User: How can an antibody grip exposed beta strands where acidic and basic side chains lie interspersed with greasy ones? That is the problem on the U6 snRNA-associated Sm-like protein LSm6.

The target sequence: MSTNGESPAPEGAGDSRDPSGFLSEIIGAPVTVKLNSGIVYKGDLQSVDGYMNIALERCKEVAEGRVIRNWGDAFVRGNNVTYISADNA

The starting antibody Fv: VH: DVQLQESGPGLVKPSQSLSLTCTVTGYSIASGHWLNWIRQFPGNKLEWMGYIYNERLTNYNPSLKSRISITRDTSKNQFFLQLNSVTTEDTATYYCAIEMGSTDYWGQGTLVTVSA VL: DIVLTQSPTIMSVSPGEKVTLTCSASSSVNSKTFYWYQQKPGSSPKVWIYSTSKLASGVPARFSGSGSGTSYSLTISSMEAEDAASYFCLQDGATQMTFGGGTKLELK

Reply: It must offset the water stripped from those charges while fitting the nonpolar patches. Every structure and outcome here is computed, with no binding measured. Numbering runs sequentially along each chain. Antibody residues are marked heavy-chain or light-chain, and unmarked residues are the target's. Each candidate is compared with the parent sequence, the best design so far.

User: Is binding preserved, improved or reduced by heavy-chain A30L/L57Y?

Reply: Greatly reduced, in the prediction. Heavy-chain Ala30 grazes Asp87 and Ala89, while heavy-chain Leu57, in CDR-H2, rests against Lys42, Val62 and Arg66. The candidate has no reliable docking arrangement, so crowding by either larger side chain is only a guess.

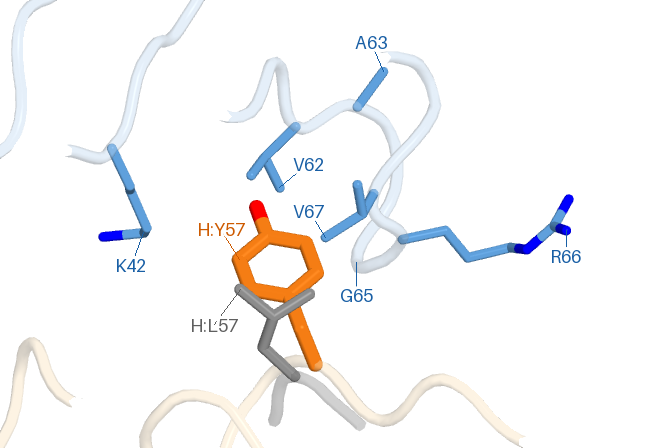
Heavy-chain L57Y overlaid on the parent's pose near Lys42, Val62 and Arg66, with the old side chain gray, the new orange and target residues blue. Dashes in these pictures mark polar contacts in a single prediction; some don't hold up in repeat predictions, and the text doesn't count them.

User: Could heavy-chain H33R/S102R strengthen binding?

Reply: Yes, a large gain is predicted, and this becomes the parent sequence. In CDR-H3, heavy-chain Ser102 only brushes Glu57 and Arg58, whereas arginine reaches Glu57 to form a salt bridge. Heavy-chain Arg33 keeps histidine's packing on Pro30, though near the like-charged Arg58. The new bridge plausibly helps, but neither edit is tested alone.

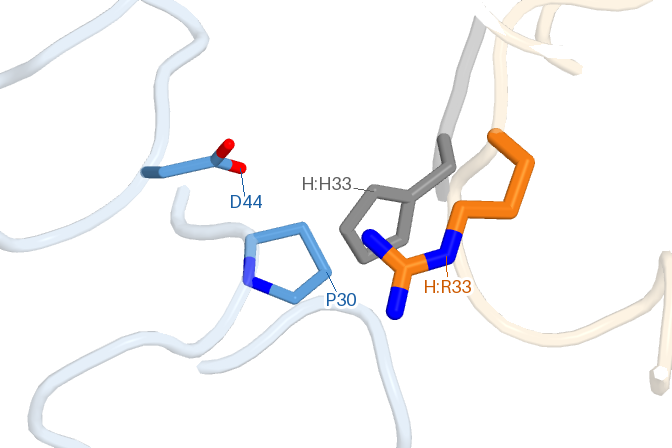
Heavy-chain H33R beside Pro30 and Asp44.

User: Say we make heavy-chain S31R/R56E. Gain, loss or no real change?

Reply: A predicted loss. Heavy-chain Arg31 adds Ala89 to serine's contact with Asn88, and heavy-chain position 56 skims Gly65 either way. However, CDR-H2 loses packing on Val67 and Gly65 and a backbone hydrogen bond to Gly65, which may outweigh the addition.

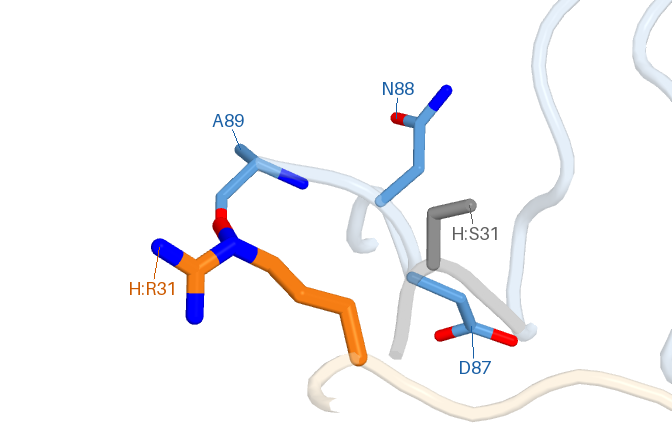
Heavy-chain S31R with Asp87, Asn88 and Ala89.

User: What does heavy-chain R56E with light-chain T95S do to binding?

Reply: It is preserved in the model, and the parent stays. Light-chain Thr95 leans on Ile68; serine, a methyl group smaller, lets go at little apparent cost. Heavy-chain Glu56 remains marginal, hinting that S31R was behind the previous loss.

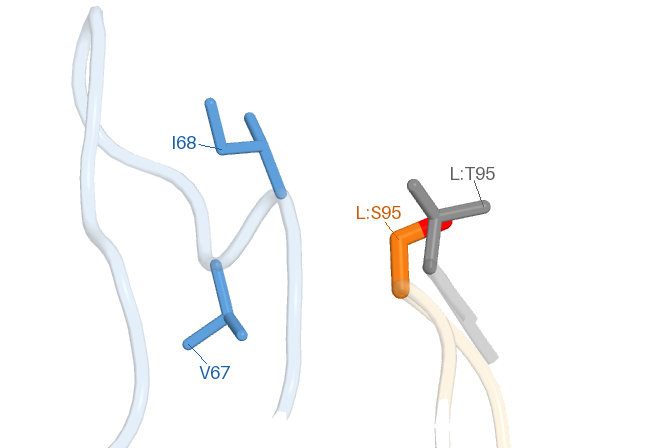
Light-chain T95S near Val67 and Ile68.

User: Could light-chain D92Q/T95L boost binding?

Reply: No, it is predicted to reduce binding sharply. Light-chain Asp92, in CDR-L3, forms a salt bridge with Lys60 and hydrogen bonds with Asn70; neutral glutamine scarcely reaches either. Light-chain Leu95 loses Ile68, but so did serine without evident harm, so I suspect the missing carboxylate.

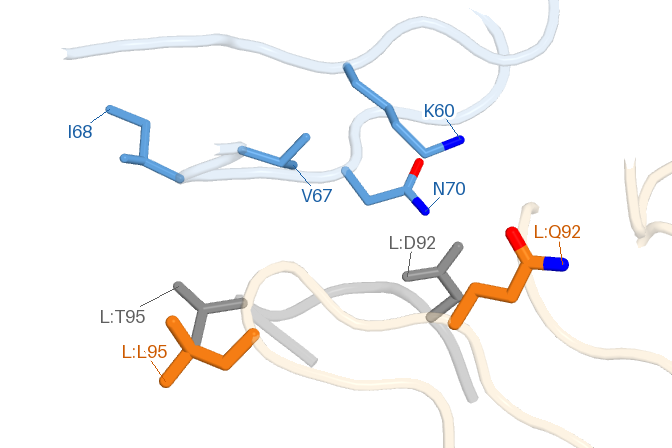
Light-chain D92Q/T95L with Lys60, Ile68 and Asn70.

User: Suppose we introduce heavy-chain G32M/N59I. Gain, loss or neither?

Reply: A large predicted loss, with no trustworthy pose. Heavy-chain Asn59 lies against Arg66 and Val67 and hydrogen bonds to the Val67 backbone, which isoleucine's side chain cannot do. Heavy-chain Gly32 grazes Pro30 and Asp87, where methionine may not fit. Either could be responsible.

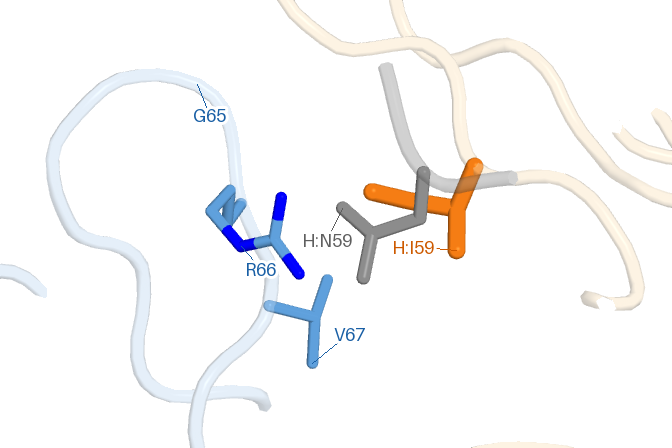
Heavy-chain N59I beside Gly65, Arg66 and Val67.

User: Is binding preserved, improved or reduced with light-chain K32R/D92Q?

Reply: Much reduced, by prediction. Light-chain Arg32 settles against Trp71, which lysine only brushed. Light-chain Gln92 keeps a hydrogen bond to Asn70 but loses the Lys60 bridge. Both candidates carrying D92Q fall steeply, strengthening the case for an acid there.

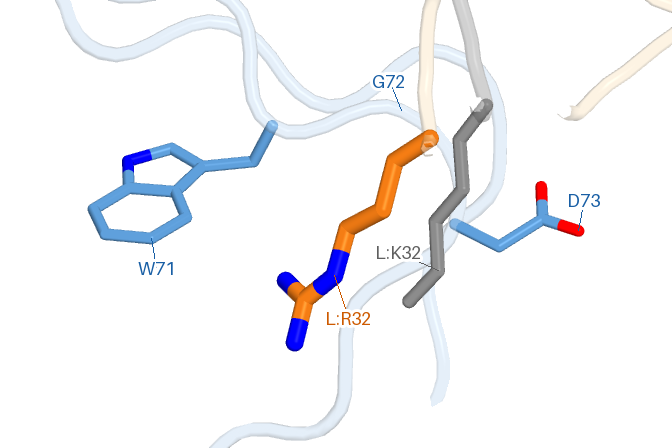
Light-chain K32R with Trp71, Gly72 and Asp73.

User: Could heavy-chain W34T/R56H tighten binding?

Reply: No, binding is expected to weaken greatly. Heavy-chain Trp34, in CDR-H1, spreads its ring over Lys60 and Val67, and little threonine holds neither. Heavy-chain His56 stays as peripheral as arginine, so the lost aromatic surface is the likelier cause, despite new salt bridges to Asp44 and Asp73 elsewhere.

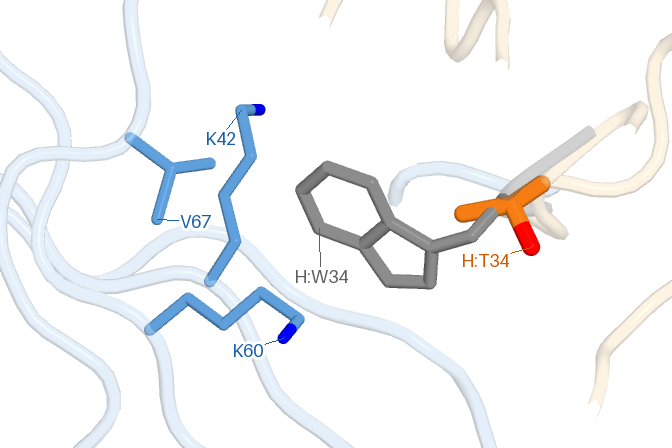
Heavy-chain W34T with Lys42, Lys60 and Val67.

User: Say we build in heavy-chain R33P/Y51H. Gain, loss or no change?

Reply: A steep computed loss. Proline gives up the Pro30 contact of heavy-chain Arg33 and may strain the loop. Heavy-chain Tyr51 packs against Val67, which the smaller histidine hardly reaches. Both edits remove packing, so their effects cannot be separated.

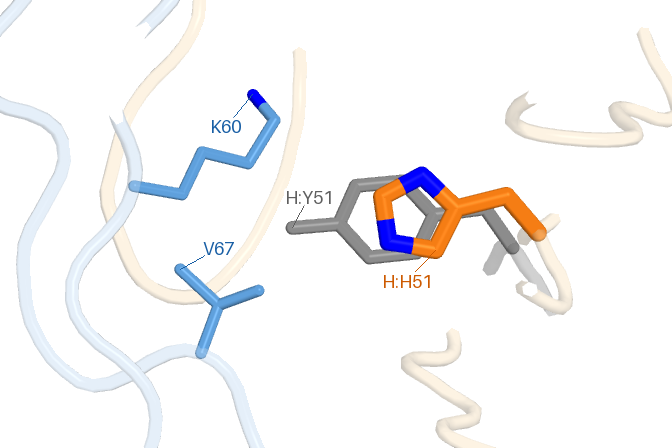
Heavy-chain Y51H near Lys60 and Val67.

User: How does binding respond to heavy-chain T58I/E99D?

Reply: It improves in the prediction, and both edits join the parent sequence. Heavy-chain Ile58 keeps threonine's backbone hydrogen bond to Gly65, and heavy-chain Asp99 keeps glutamate's salt bridge to Arg58. The differences lie elsewhere: heavy-chain Arg33 now pairs with Asp44, light-chain Tyr35 hydrogen bonds to Arg58, and light-chain Lys54 pairs with Asp73. Perhaps the shorter acid lets neighboring charges settle better.

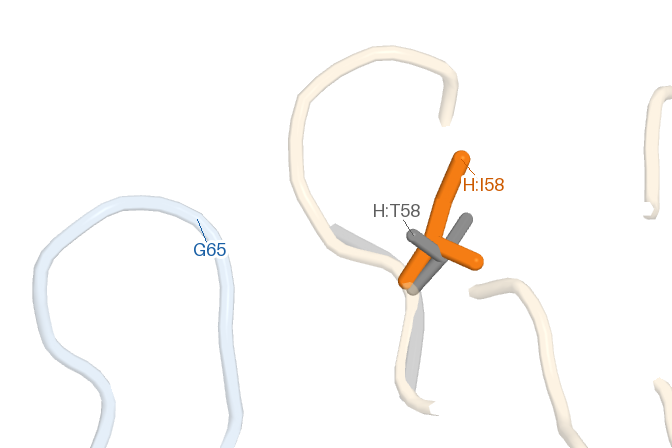
Heavy-chain T58I beside Gly65.

User: Could light-chain N30F/A94F increase binding?

Reply: No, predicted binding stays level, so the parent stands. Light-chain Phe30 trades a hydrogen bond to the Trp71 backbone for packing on that residue. Light-chain Phe94 keeps alanine's contact with Arg69 but drops Val67. Light-chain Asp92 loses its Lys60 bridge while heavy-chain Arg102 gains one to Asp73, so the exchanges may cancel.

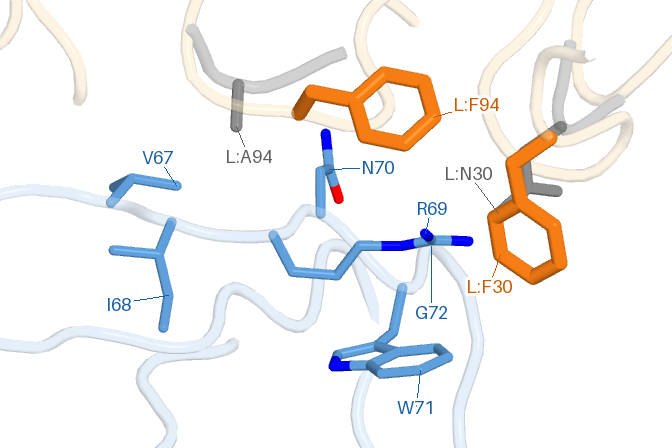
Light-chain N30F/A94F along Val67, Arg69 and Trp71.

User: Say we try heavy-chain R33H/N59E. Gain, loss or neither?

Reply: A loss in the model. Heavy-chain Glu59 retains asparagine's contacts and adds a salt bridge to Arg66. But restoring histidine at heavy-chain position 33 forfeits both Pro30 and Asp44, and the backbone bond to Gly65 goes too. Those losses seem to outweigh the new pair.

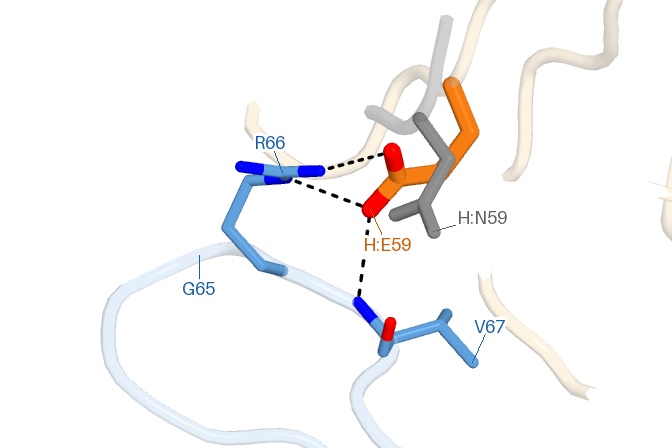
Heavy-chain N59E with Gly65, Arg66 and Val67.

User: Is binding preserved, improved or reduced by heavy-chain R56E with light-chain K32G?

Reply: Preserved, in the prediction, leaving the parent unchanged. Light-chain Lys32 rests on Asp73, whereas glycine merely skims Gly72, and heavy-chain Glu56 again hardly engages. This lysine's packing appears dispensable.

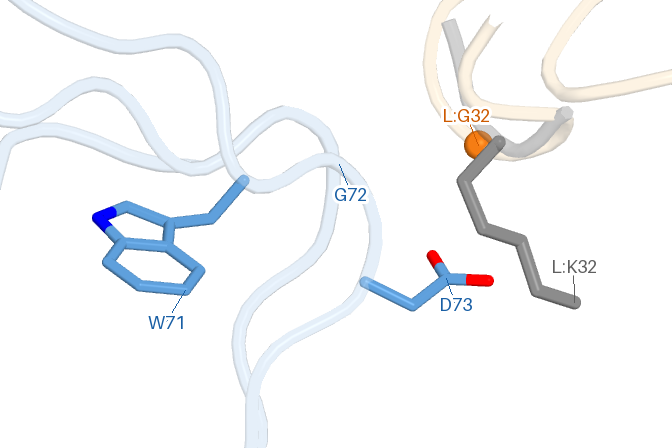
Light-chain K32G near Trp71, Gly72 and Asp73.

User: Could heavy-chain Y51D with light-chain T33Y boost binding?

Reply: No, a severe drop is expected, and no dependable pose emerges. Aspartate would put a charge where heavy-chain Tyr51 covers the nonpolar Val67. Tyrosine may be too bulky where light-chain Thr33 meets Asn70. Both explanations remain conjecture.

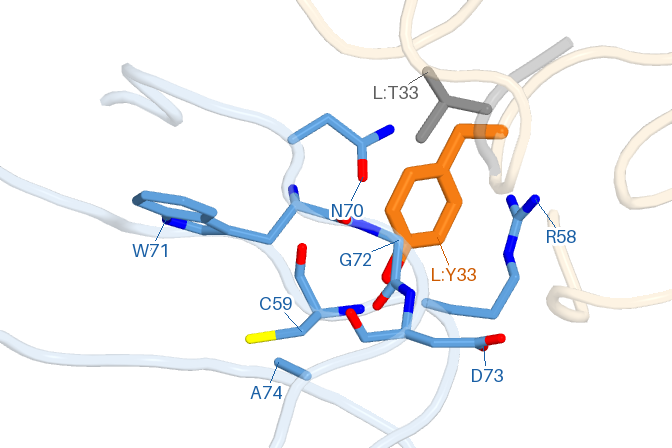
Light-chain T33Y overlaid on the parent's pose near Arg58, Asn70 and Trp71.

User: Suppose we combine heavy-chain D99K with light-chain A94P. Gain, loss or no change?

Reply: A large predicted loss. Heavy-chain Lys99 replaces the salt bridge to Arg58 with two positive charges side by side. Light-chain Pro94 keeps Val67 and swaps Arg69 for Ile68, while CDR-H2 loses several contacts. Repulsion is the natural suspect, though proline may contribute.

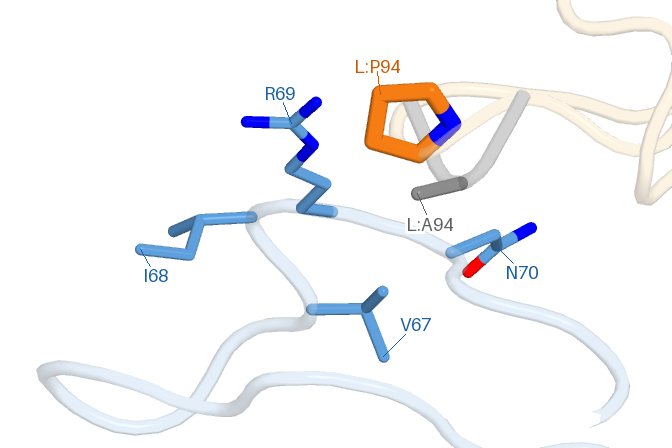
Light-chain A94P with Val67, Ile68 and Arg69.

User: What happens to binding with heavy-chain R56E and light-chain M97K?

Reply: Predicted binding improves, and this becomes the parent sequence. Heavy-chain position 56 still only grazes Gly65, light-chain position 97 has no lasting target contact before or after, and light-chain Lys54 loses its bridge to Asp73. The contacts do not explain the gain. R56E brought none in other pairings, which hints at M97K or the combination.

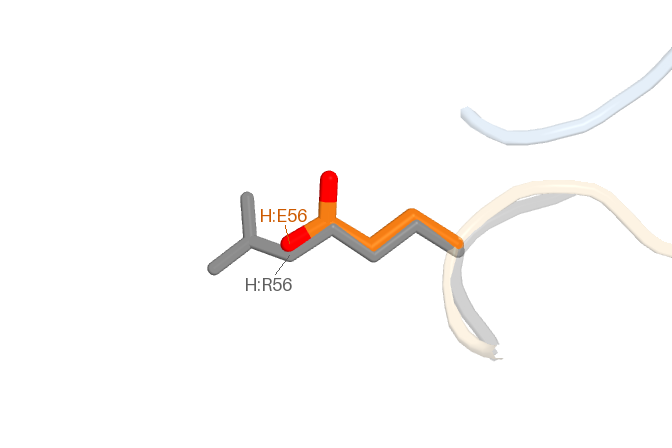
Heavy-chain R56E, with no target residue close enough to draw.

User: Could heavy-chain Y51N with light-chain K32Y strengthen binding?

Reply: No, it is predicted to reduce binding. Heavy-chain Asn51 loses tyrosine's hydrogen bond to Lys60 and its packing on Val67, and nearby backbone bonds to Gly65 and Val67 disappear. Light-chain Tyr32 lies on Gly72 and Asp73 but cannot keep lysine's salt bridge to Asp73. Since glycine was tolerated there, the heavy-chain edit looks costlier.

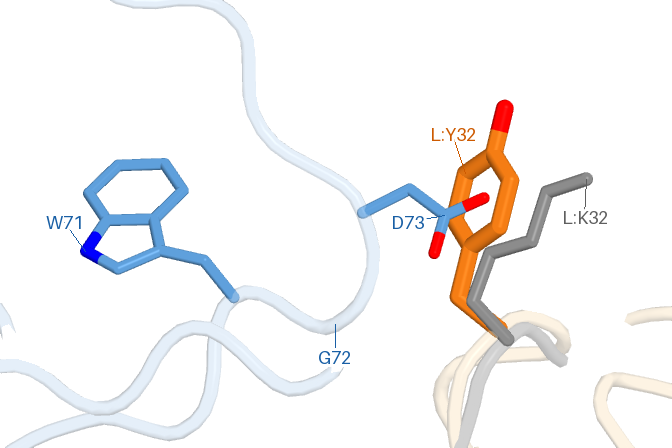
Light-chain K32Y beside Trp71, Gly72 and Asp73.

User: Which design is best overall?

Reply: The one carrying heavy-chain H33R/R56E/T58I/E99D/S102R and light-chain M97K. It is predicted to bind far better than the start, with a confidently modelled interface.

Its sequence: VH: DVQLQESGPGLVKPSQSLSLTCTVTGYSIASGRWLNWIRQFPGNKLEWMGYIYNEELINYNPSLKSRISITRDTSKNQFFLQLNSVTTEDTATYYCAIDMGRTDYWGQGTLVTVSA VL: DIVLTQSPTIMSVSPGEKVTLTCSASSSVNSKTFYWYQQKPGSSPKVWIYSTSKLASGVPARFSGSGSGTSYSLTISSMEAEDAASYFCLQDGATQKTFGGGTKLELK

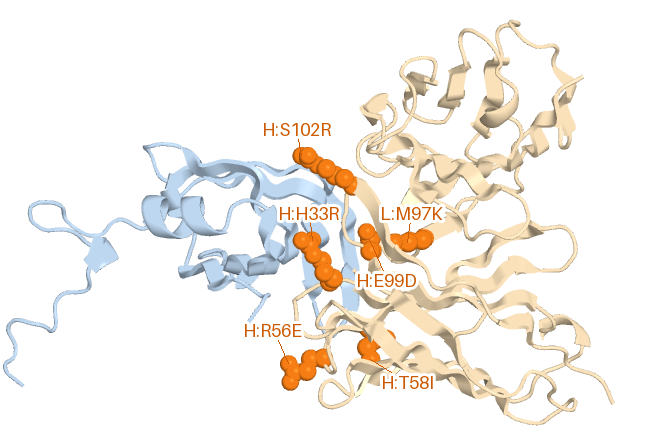
The final complex, with the target pale blue, the antibody pale orange and side chains that differ from the start as orange spheres.

User: What does this target want from a binder?

Reply: The predictions favor matched charges around aromatic packing. Acids at heavy-chain 99 and light-chain 92 meet Arg58, with the latter also holding Lys60 and Asn70. Arginines at heavy-chain 33 and 102 meet Asp44 and Glu57. Heavy-chain Trp34 and Tyr51 cover Lys60 and Val67, while heavy-chain Ile58 and Asn59 hydrogen bond to the backbone of Gly65 and Val67. Heavy-chain 56 and light-chain 30, 32, 94 and 95 tolerate some substitutions.

With the caveat that the edits all come in pairs, the predictions argue against neutralizing or reversing those acids, shrinking the aromatics over Val67, or adding bulk at heavy-chain 30, 32 and 57 or light-chain 33.